# Fitting a nanobody to an exposed strand of a DUF6310 protein

An exposed β-strand poses two chemical problems for a binder. Its backbone needs hydrogen-bond partners in the correct register, and its side chains need a complementary surface. Here the strand belongs to a DUF6310 domain-containing protein from Cystobacterineae, and the binder is a 121-residue nanobody. All structures and binding effects below are computed, and experiments would be needed to confirm them.

Target sequence: MPHAGGANAHNKCADRIKNNSFPGWDVLVNGKQFDALVLATRTLWKVKTDDFDIHSPRSQAFFAKVKLPEIRREAKLAAQCGYNFVVGVKSAAHKAALEKLDKTLTIVVMNWC

Starting nanobody: QVQLVESGGGLVQAGGSLRLSCAASGFKLDVWRMEWYRQAPGKEREGGRGLLVIGHGTRYADSVKGRFTISRDNAKNTVYLQMNSLKPEDTAVYYCNVFGKNPKHILLIYWGQGTQVTVSA

Structure prediction before any mutation:
Amino acid sequence: MPHAGGANAHNKCADRIKNNSFPGWDVLVNGKQFDALVLATRTLWKVKTDDFDIHSPRSQAFFAKVKLPEIRREAKLAAQCGYNFVVGVKSAAHKAALEKLDKTLTIVVMNWC
Amino acid sequence: QVQLVESGGGLVQAGGSLRLSCAASGFKLDVWRMEWYRQAPGKEREGGRGLLVIGHGTRYADSVKGRFTISRDNAKNTVYLQMNSLKPEDTAVYYCNVFGKNPKHILLIYWGQGTQVTVSA
């Protein structure tokens, strides 16, 4: 099932999320895009498929810091409509960089990706 | 332009009843799910604390089961929450979520600004 858009690799990572209720679908919540919905756990996912690990440690820290405000807005929007929020990333380094900045985020390394 | 407006809130004494409405305008959607939830006052910034998912259709949170009923009028694009035997613990801002689909494989979830319900002892 094709998404409305997006890169094939990104969409495959999202579609393979365990218990994804609508593989092949994009999710818009009040106009803001999320990548998957898991109804059983009331969870919205955002999938990040950046090649984070190819960057120097300084660049990694900078990119995580720059991206954090949008991730926080996505987390807030999910919470406001009664849903849990998870960020999927491809590497442990990406997870560590985001957790260093904000321990309240739920971040999963997508080993299937 | 899609709008979702909750209404029907207000001040009511314990034991009373209210009927909340959630009206969608500006579009027609293939609506496949409707939920109500509430947020208790003073806990809005605590990551879902004080939030109660009331239910969707035939499933309800234990604390409201038997007192609250969700219904739908598709002709009016409106979802209702009938609340009976209200308790002070039901004081909250009440929200609805409406879930639609479109032919481009997009799930659409809308929620409104909420309506305040205050239940006095």

Numbering is sequential along each chain and follows no antibody scheme. Initially, the nanobody's CDR3 loop pairs with the target's backbone at Asp26, Leu28 and Asn30, beside the target's aromatic Phe22 and Trp25. Mutations are always in the nanobody, and each candidate is compared with the parent, the best design so far.

## Ile106 to Thr, Leu107 to Gly

Introduce these CDR3 mutations and the prediction is a steep decline in binding. No reliable pose emerges. In the parent, Ile106 touches target Ala4 and Leu28, while Leu107 lies against target Phe22, Trp25 and Val27. Glycine removes that hydrophobic side chain and makes the backbone more flexible, a plausible cause.

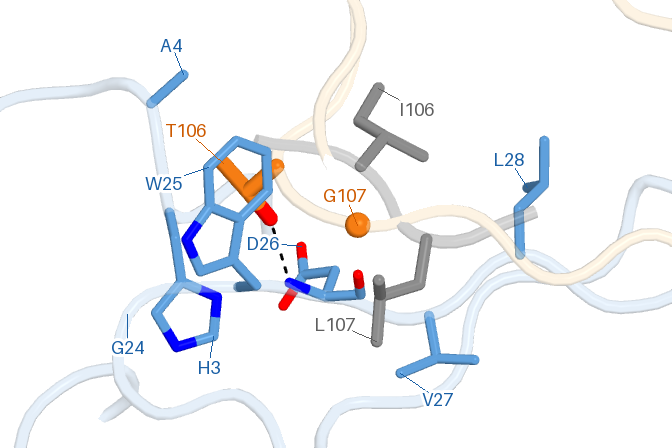
Leu107 to Gly and Ile106 to Thr near target Trp25, Val27 and Leu28, with old side chains gray, new ones orange and target residues blue. These views use one predicted model apiece and draw its polar contacts as dashes; the text goes by what most predictions agree on, which may be fewer bonds.

## Asn102 to Ser, Ile106 to Tyr

This pair is probably neutral for predicted binding. Either residue at 102 only grazes target Trp25. Tyr106 keeps the contacts with target Ala4 and Leu28 and adds Asp26, suggesting room for a ring without much reward. The parent stays.

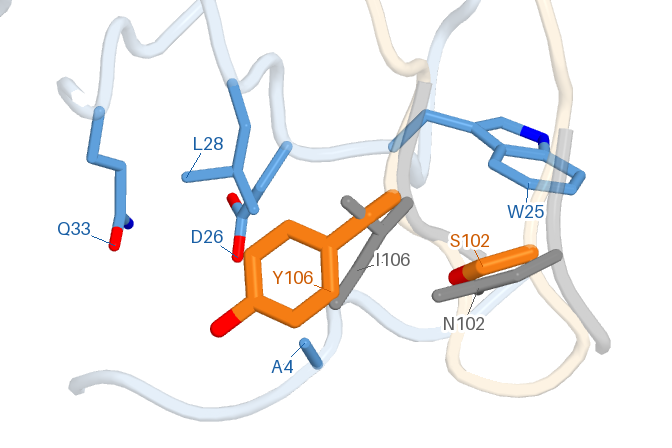
Ile106 to Tyr and Asn102 to Ser, with target Ala4, Trp25, Asp26 and Leu28.

## Leu51 to Ile, Val53 to Glu, Phe99 to Ile, Ile109 to Lys

For these mutations, the model expects binding to fall sharply. The complex cannot be placed with confidence. The parent's Leu51, Val53 and Phe99 touch target Gly82, Arg42 and Tyr83, respectively, and Ile109 covers target Val27 and Val29. A lysine charge against those valines could be costly, but any of the mutations may contribute.

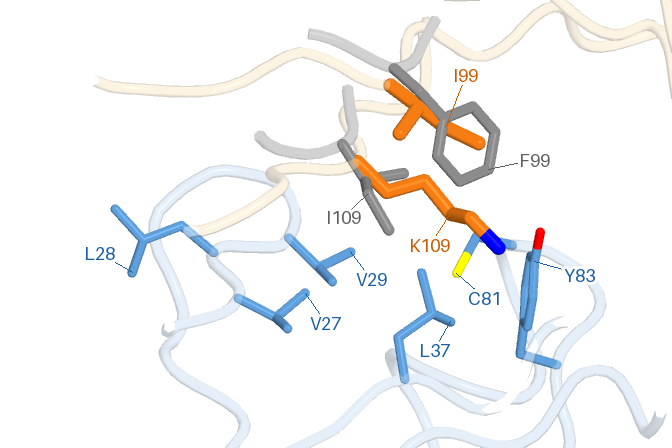
Ile109 to Lys and Phe99 to Ile, laid onto the parent's pose, with target Val27, Val29 and Tyr83.

## Leu51 to Phe, Ile109 to Val

Grafting these onto the parent leaves its predicted grip about the same. In CDR2, Phe51 still meets target Gly82. The shorter Val109 keeps target Val29 and the backbone bond to Leu28, but loses Val27 and the bond to Asn30. A smaller β-branched residue seems tolerable, though neither mutation is kept.

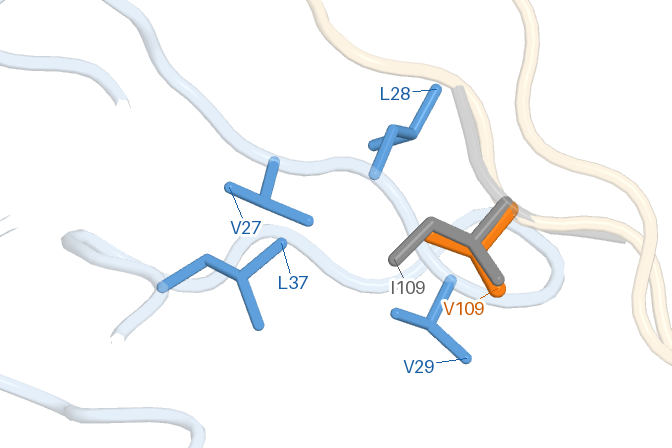
Ile109 to Val, with target Val27, Leu28 and Val29.

## His105 to Arg, Ile106 to Thr

Against the target, this candidate is predicted to perform on par with the parent. Arg105 gives up target Met1 but retains Trp25 and the backbone bond to Asp26. Thr106 trades target Ala4 for Asp26 while holding Leu28. Strand pairing survives, which may explain the tie. The parent stays.

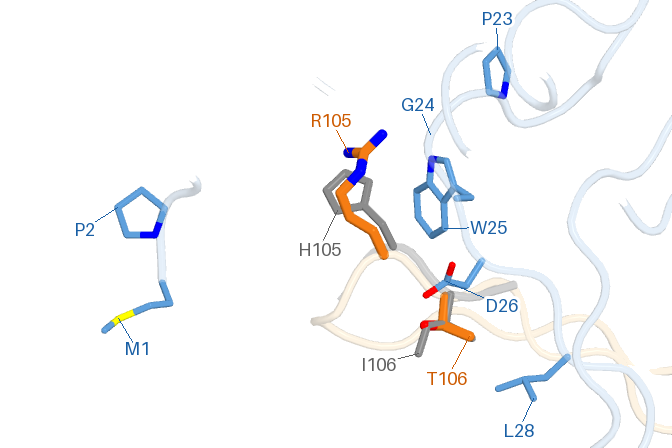
His105 to Arg and Ile106 to Thr, with target Met1, Trp25, Asp26 and Leu28.

## Lys101 to Met, Leu107 to Phe

With these mutations, modelled binding drops steeply. No dependable pose is found. Both original side chains rest on target Trp25. Methionine removes a charge near that ring, and phenylalanine may be too bulky beside target Phe22 and Val27; the effects cannot be separated.

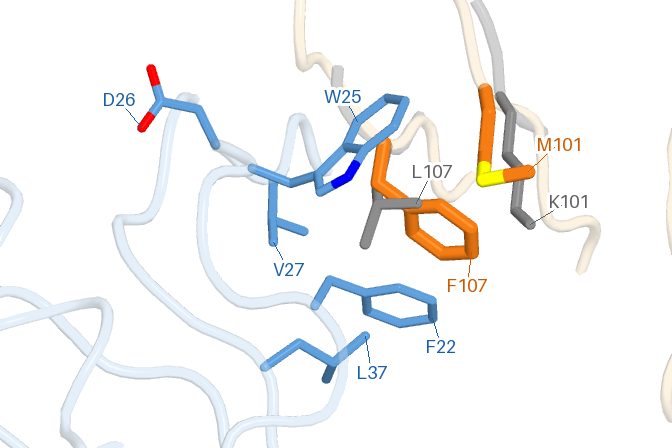
Leu107 to Phe and Lys101 to Met, with target Phe22, Trp25 and Val27.

## Asn97 to Met, Leu107 to Met

Introduce both methionines and predicted binding hardly shifts. Position 97 exchanges a hydrogen bond to the backbone of target Cys81 for packing against Cys81 and Tyr83. Met107 loses target Trp25 but keeps Phe22, Val27 and its backbone bonds. A flexible hydrophobic chain apparently fits, but the parent is retained.

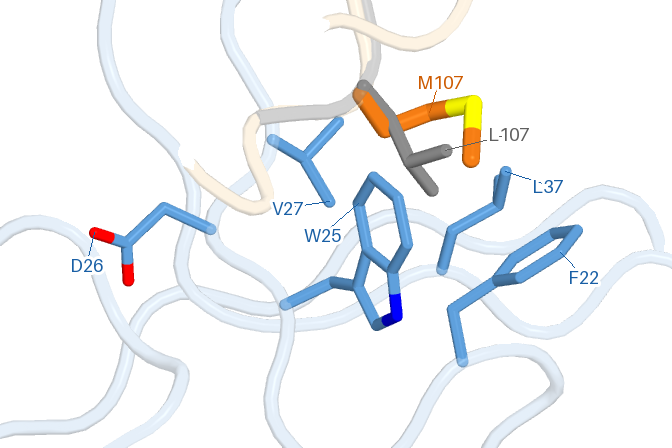
Leu107 to Met, with target Phe22, Trp25 and Val27.

## His105 to Arg, Leu107 to Ile

This combination is probably a better binder, by the model's estimate. Arg105 swaps target Met1 for Pro2, stays on Trp25 and adds a hydrogen bond to the backbone of Gly24. Ile107 preserves leucine's contacts, and its β-branching may favor the extended strand. Arg105 earlier tied alongside Thr106, so it cannot be credited alone. Both mutations enter the parent.

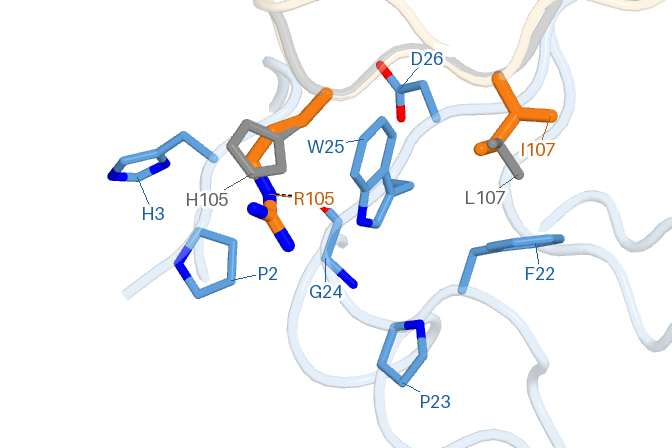
Leu107 to Ile and His105 to Arg, with target Pro2, Phe22, Gly24 and Trp25.

## Leu51 to Ile, Arg105 to Gly, Ile106 to Thr, Ile107 to Leu

For this set, the model expects binding to fall a long way. Gly105 loses the bonds to target Gly24 and Asp26 and scarcely reaches Trp25, which Leu107 also leaves. Ile51 settles against target Gly82, and Thr106 adds Asp26. Uncovering the tryptophan and loosening the strand's end probably outweigh those gains.

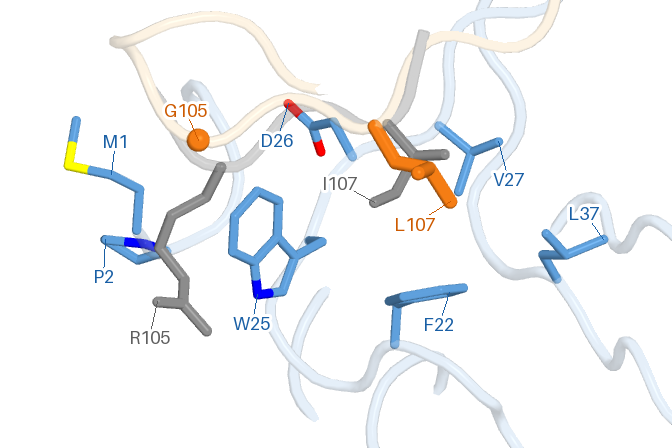
Ile107 to Leu and Arg105 to Gly, with target Phe22, Trp25, Asp26 and Val27.

## Leu51 to Met, Ile107 to Val

Grafting this pair onto the parent loosens its predicted grip. Met51 makes firmer contact with target Gly82, and Val107 keeps all of isoleucine's partners, so the contacts do not explain the loss. Valine may simply fill the space less completely.

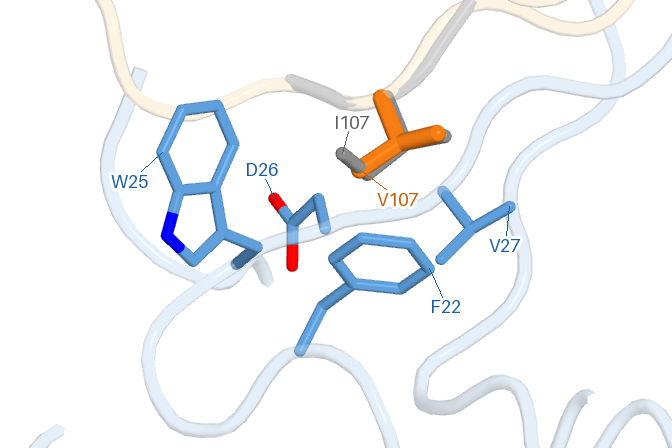
Ile107 to Val, with target Phe22, Trp25 and Val27.

## Asn102 to Leu, Ile109 to Gly

This candidate is predicted to perform worse than the parent. Position 102 remains peripheral. Gly109 loses the packing on target Val27 and Val29 and the backbone bonds to Leu28 and Asn30, and the nanobody's Leu108 slips off target Leu28. The side chain at 109 probably helps hold the backbone in register.

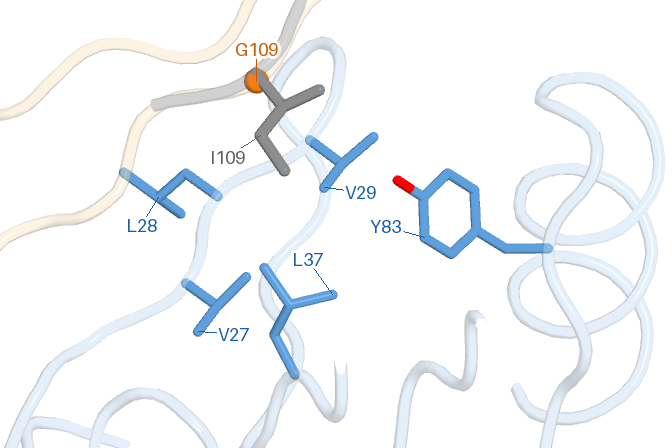
Ile109 to Gly, with target Val27, Leu28 and Val29.

## Lys101 to Leu, Ile109 to Trp

With these substitutions, modelled binding drops sharply. Leu101 still rests on target Trp25, though without lysine's charge. Trp109 loses the target's valines and its backbone bonds, merely brushing Asn30. The indole is probably too large to let the strands meet.

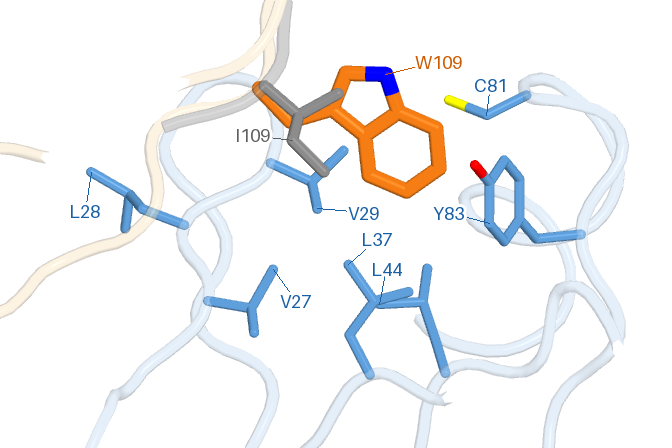
Ile109 to Trp, with target Val27, Val29, Leu37 and Tyr83.

## Ile106 to Val, Leu108 to Met

Introduce this pair and predicted binding declines. Both parent residues lie against target Leu28. Met108 stays there, but Val106 shifts to Asp26. These small contact changes offer no clear explanation.

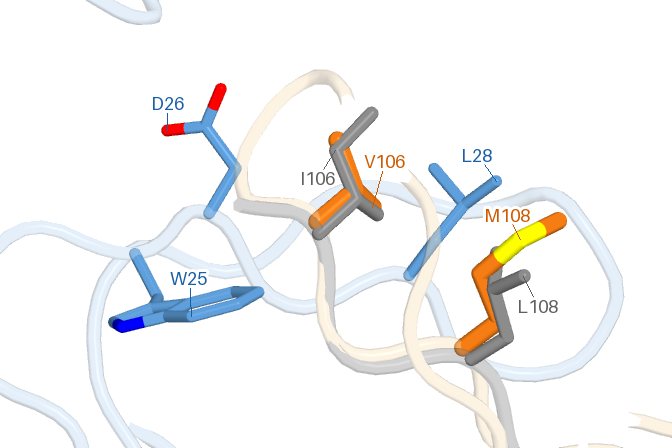
Ile106 to Val and Leu108 to Met, with target Asp26 and Leu28.

## Val53 to Thr, Ile106 to Thr

The prediction here is a probable improvement in binding. Position 53 has no stable target contact before or after. Thr106 moves from target Leu28 to Asp26, where a hydroxyl may be more comfortable than valine's methyl. The nanobody's framework Arg45 now touches target Cys81 and hydrogen-bonds to its backbone, despite nearing the like-charged target Arg42. The source of the gain is uncertain, and both threonines are carried forward.

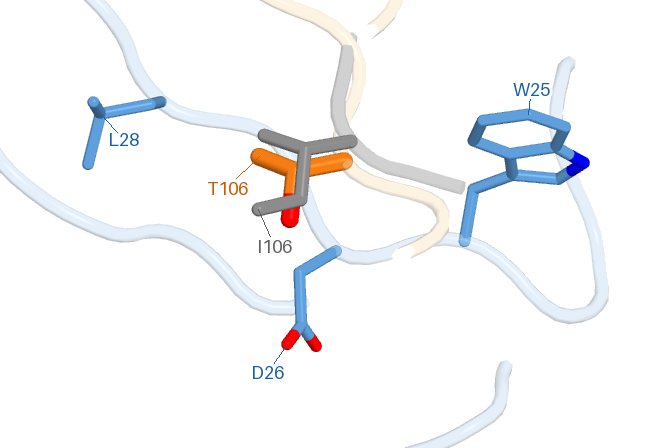
Ile106 to Thr, with target Trp25, Asp26 and Leu28.

## Arg105 to Asn, Ile109 to Leu

For this pair, the model expects binding to fall steeply. It finds no convincing pose. Asparagine offers less reach toward target Gly24 and Trp25, while leucine moves the branch point of the side chain that covers target Val29. Either could unsettle the paired strand.

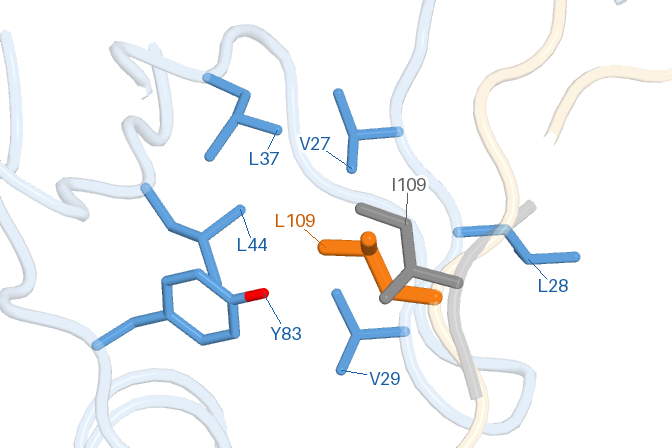
Ile109 to Leu, with target Val27, Val29 and Leu37.

## Gly48 to Val, Arg49 to Ala, Gly50 to Ser, Asn102 to Thr

Grafting these onto the parent improves its predicted grip. Positions 48 to 50, where the framework meets CDR2, make no lasting target contact in either design, and position 102 still only skims target Trp25. The nanobody's Thr106 gains target Leu28. Direct contacts explain little, though replacing glycines may steady the scaffold. All four mutations are kept.

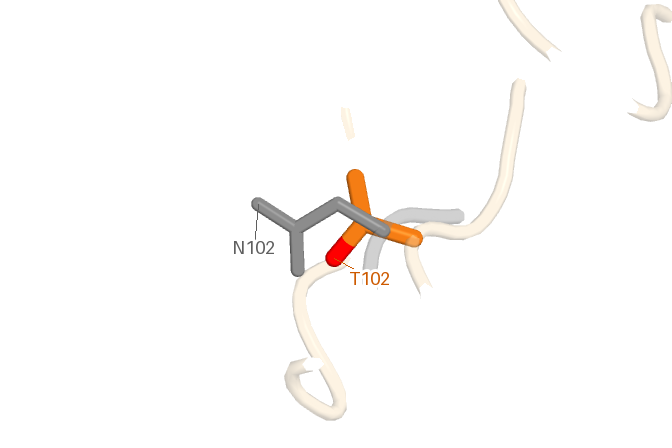
Asn102 to Thr, with no target residue close enough to be drawn.

## Arg105 to Tyr, Thr106 to Arg

This candidate is predicted to perform on par with the parent. Tyr105 retains target Trp25 and the backbone bond to Asp26, and adds Pro2. Arg106 touches target Leu28 but leaves Asp26, forming no salt bridge. A ring can apparently cover the tryptophan much as arginine does. The parent stays.

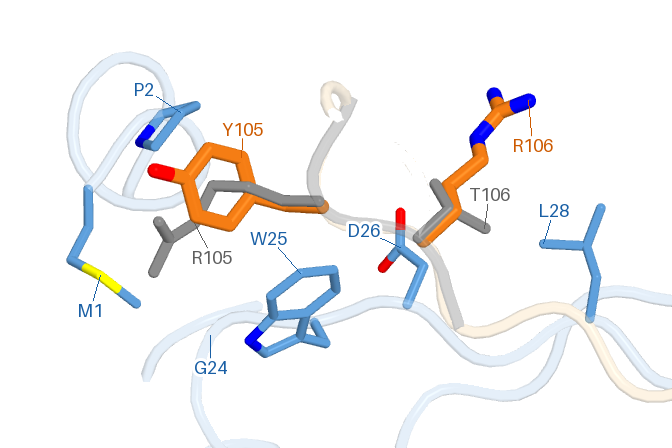
Arg105 to Tyr and Thr106 to Arg, with target Pro2, Trp25, Asp26 and Leu28.

## Lys101 to Ala, Ile109 to Leu

With these mutations, modelled binding drops sharply. Ala101 is too short to cover target Trp25. Leu109 keeps its backbone bonds and target Val29 and adds Tyr83, while the nanobody's Trp111 loses a hydrogen bond to that tyrosine. Either mutation could be responsible, as neither was tested alone.

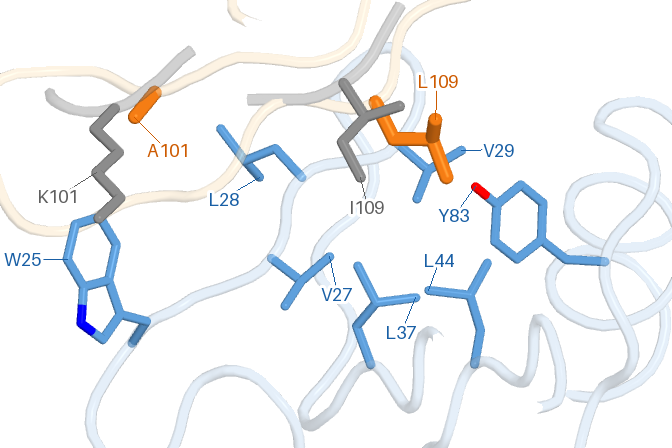
Ile109 to Leu and Lys101 to Ala, with target Trp25, Val29 and Tyr83.

## The resulting nanobody

The best design overall carries Val48, Ala49, Ser50, Thr53, Thr102, Arg105, Thr106 and Ile107. It is predicted to bind far better than the starting nanobody, with a confidently modelled interface.

Final sequence: QVQLVESGGGLVQAGGSLRLSCAASGFKLDVWRMEWYRQAPGKEREGVASLLTIGHGTRYADSVKGRFTISRDNAKNTVYLQMNSLKPEDTAVYYCNVFGKTPKRTILIYWGQGTQVTVSA

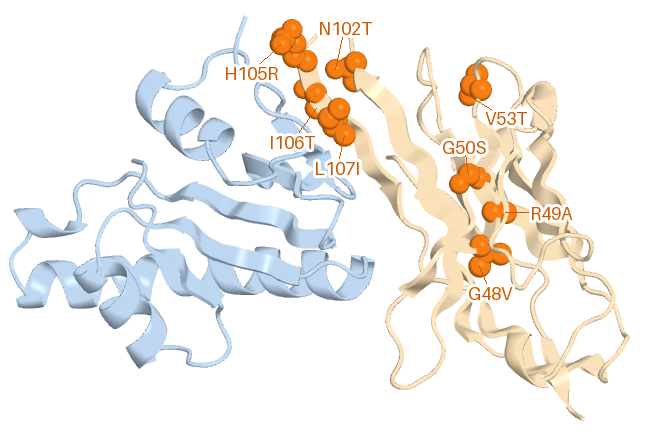
The whole final complex, with the target pale blue, the nanobody pale orange and side chains that differ from the start as orange spheres.

## What this target wants

The predictions favor a CDR3 strand whose backbone, at positions 105, 107 and 109, pairs with target Asp26, Leu28 and Asn30. Position 107 suits a medium aliphatic side chain against target Phe22, Trp25 and Val27: isoleucine in the best design, with leucine and methionine workable earlier. Position 109 suits a β-branched hydrophobic residue, isoleucine or valine, over target Val29.

Target Trp25 is best covered by Lys101 and a large residue at 105, such as arginine or tyrosine. Position 106 is more permissive, with threonine spanning target Asp26 and Leu28 beside the nanobody's Leu108. Framework Arg45 and Trp111 extend the interface to the region around target Cys81.

The predictions argue against glycine at 105, 107 or 109, asparagine at 105, phenylalanine or valine at 107, and lysine, leucine or tryptophan at 109. Every candidate that replaced Lys101 also fared far worse. Because mutations always came in groups, these preferences remain inferences.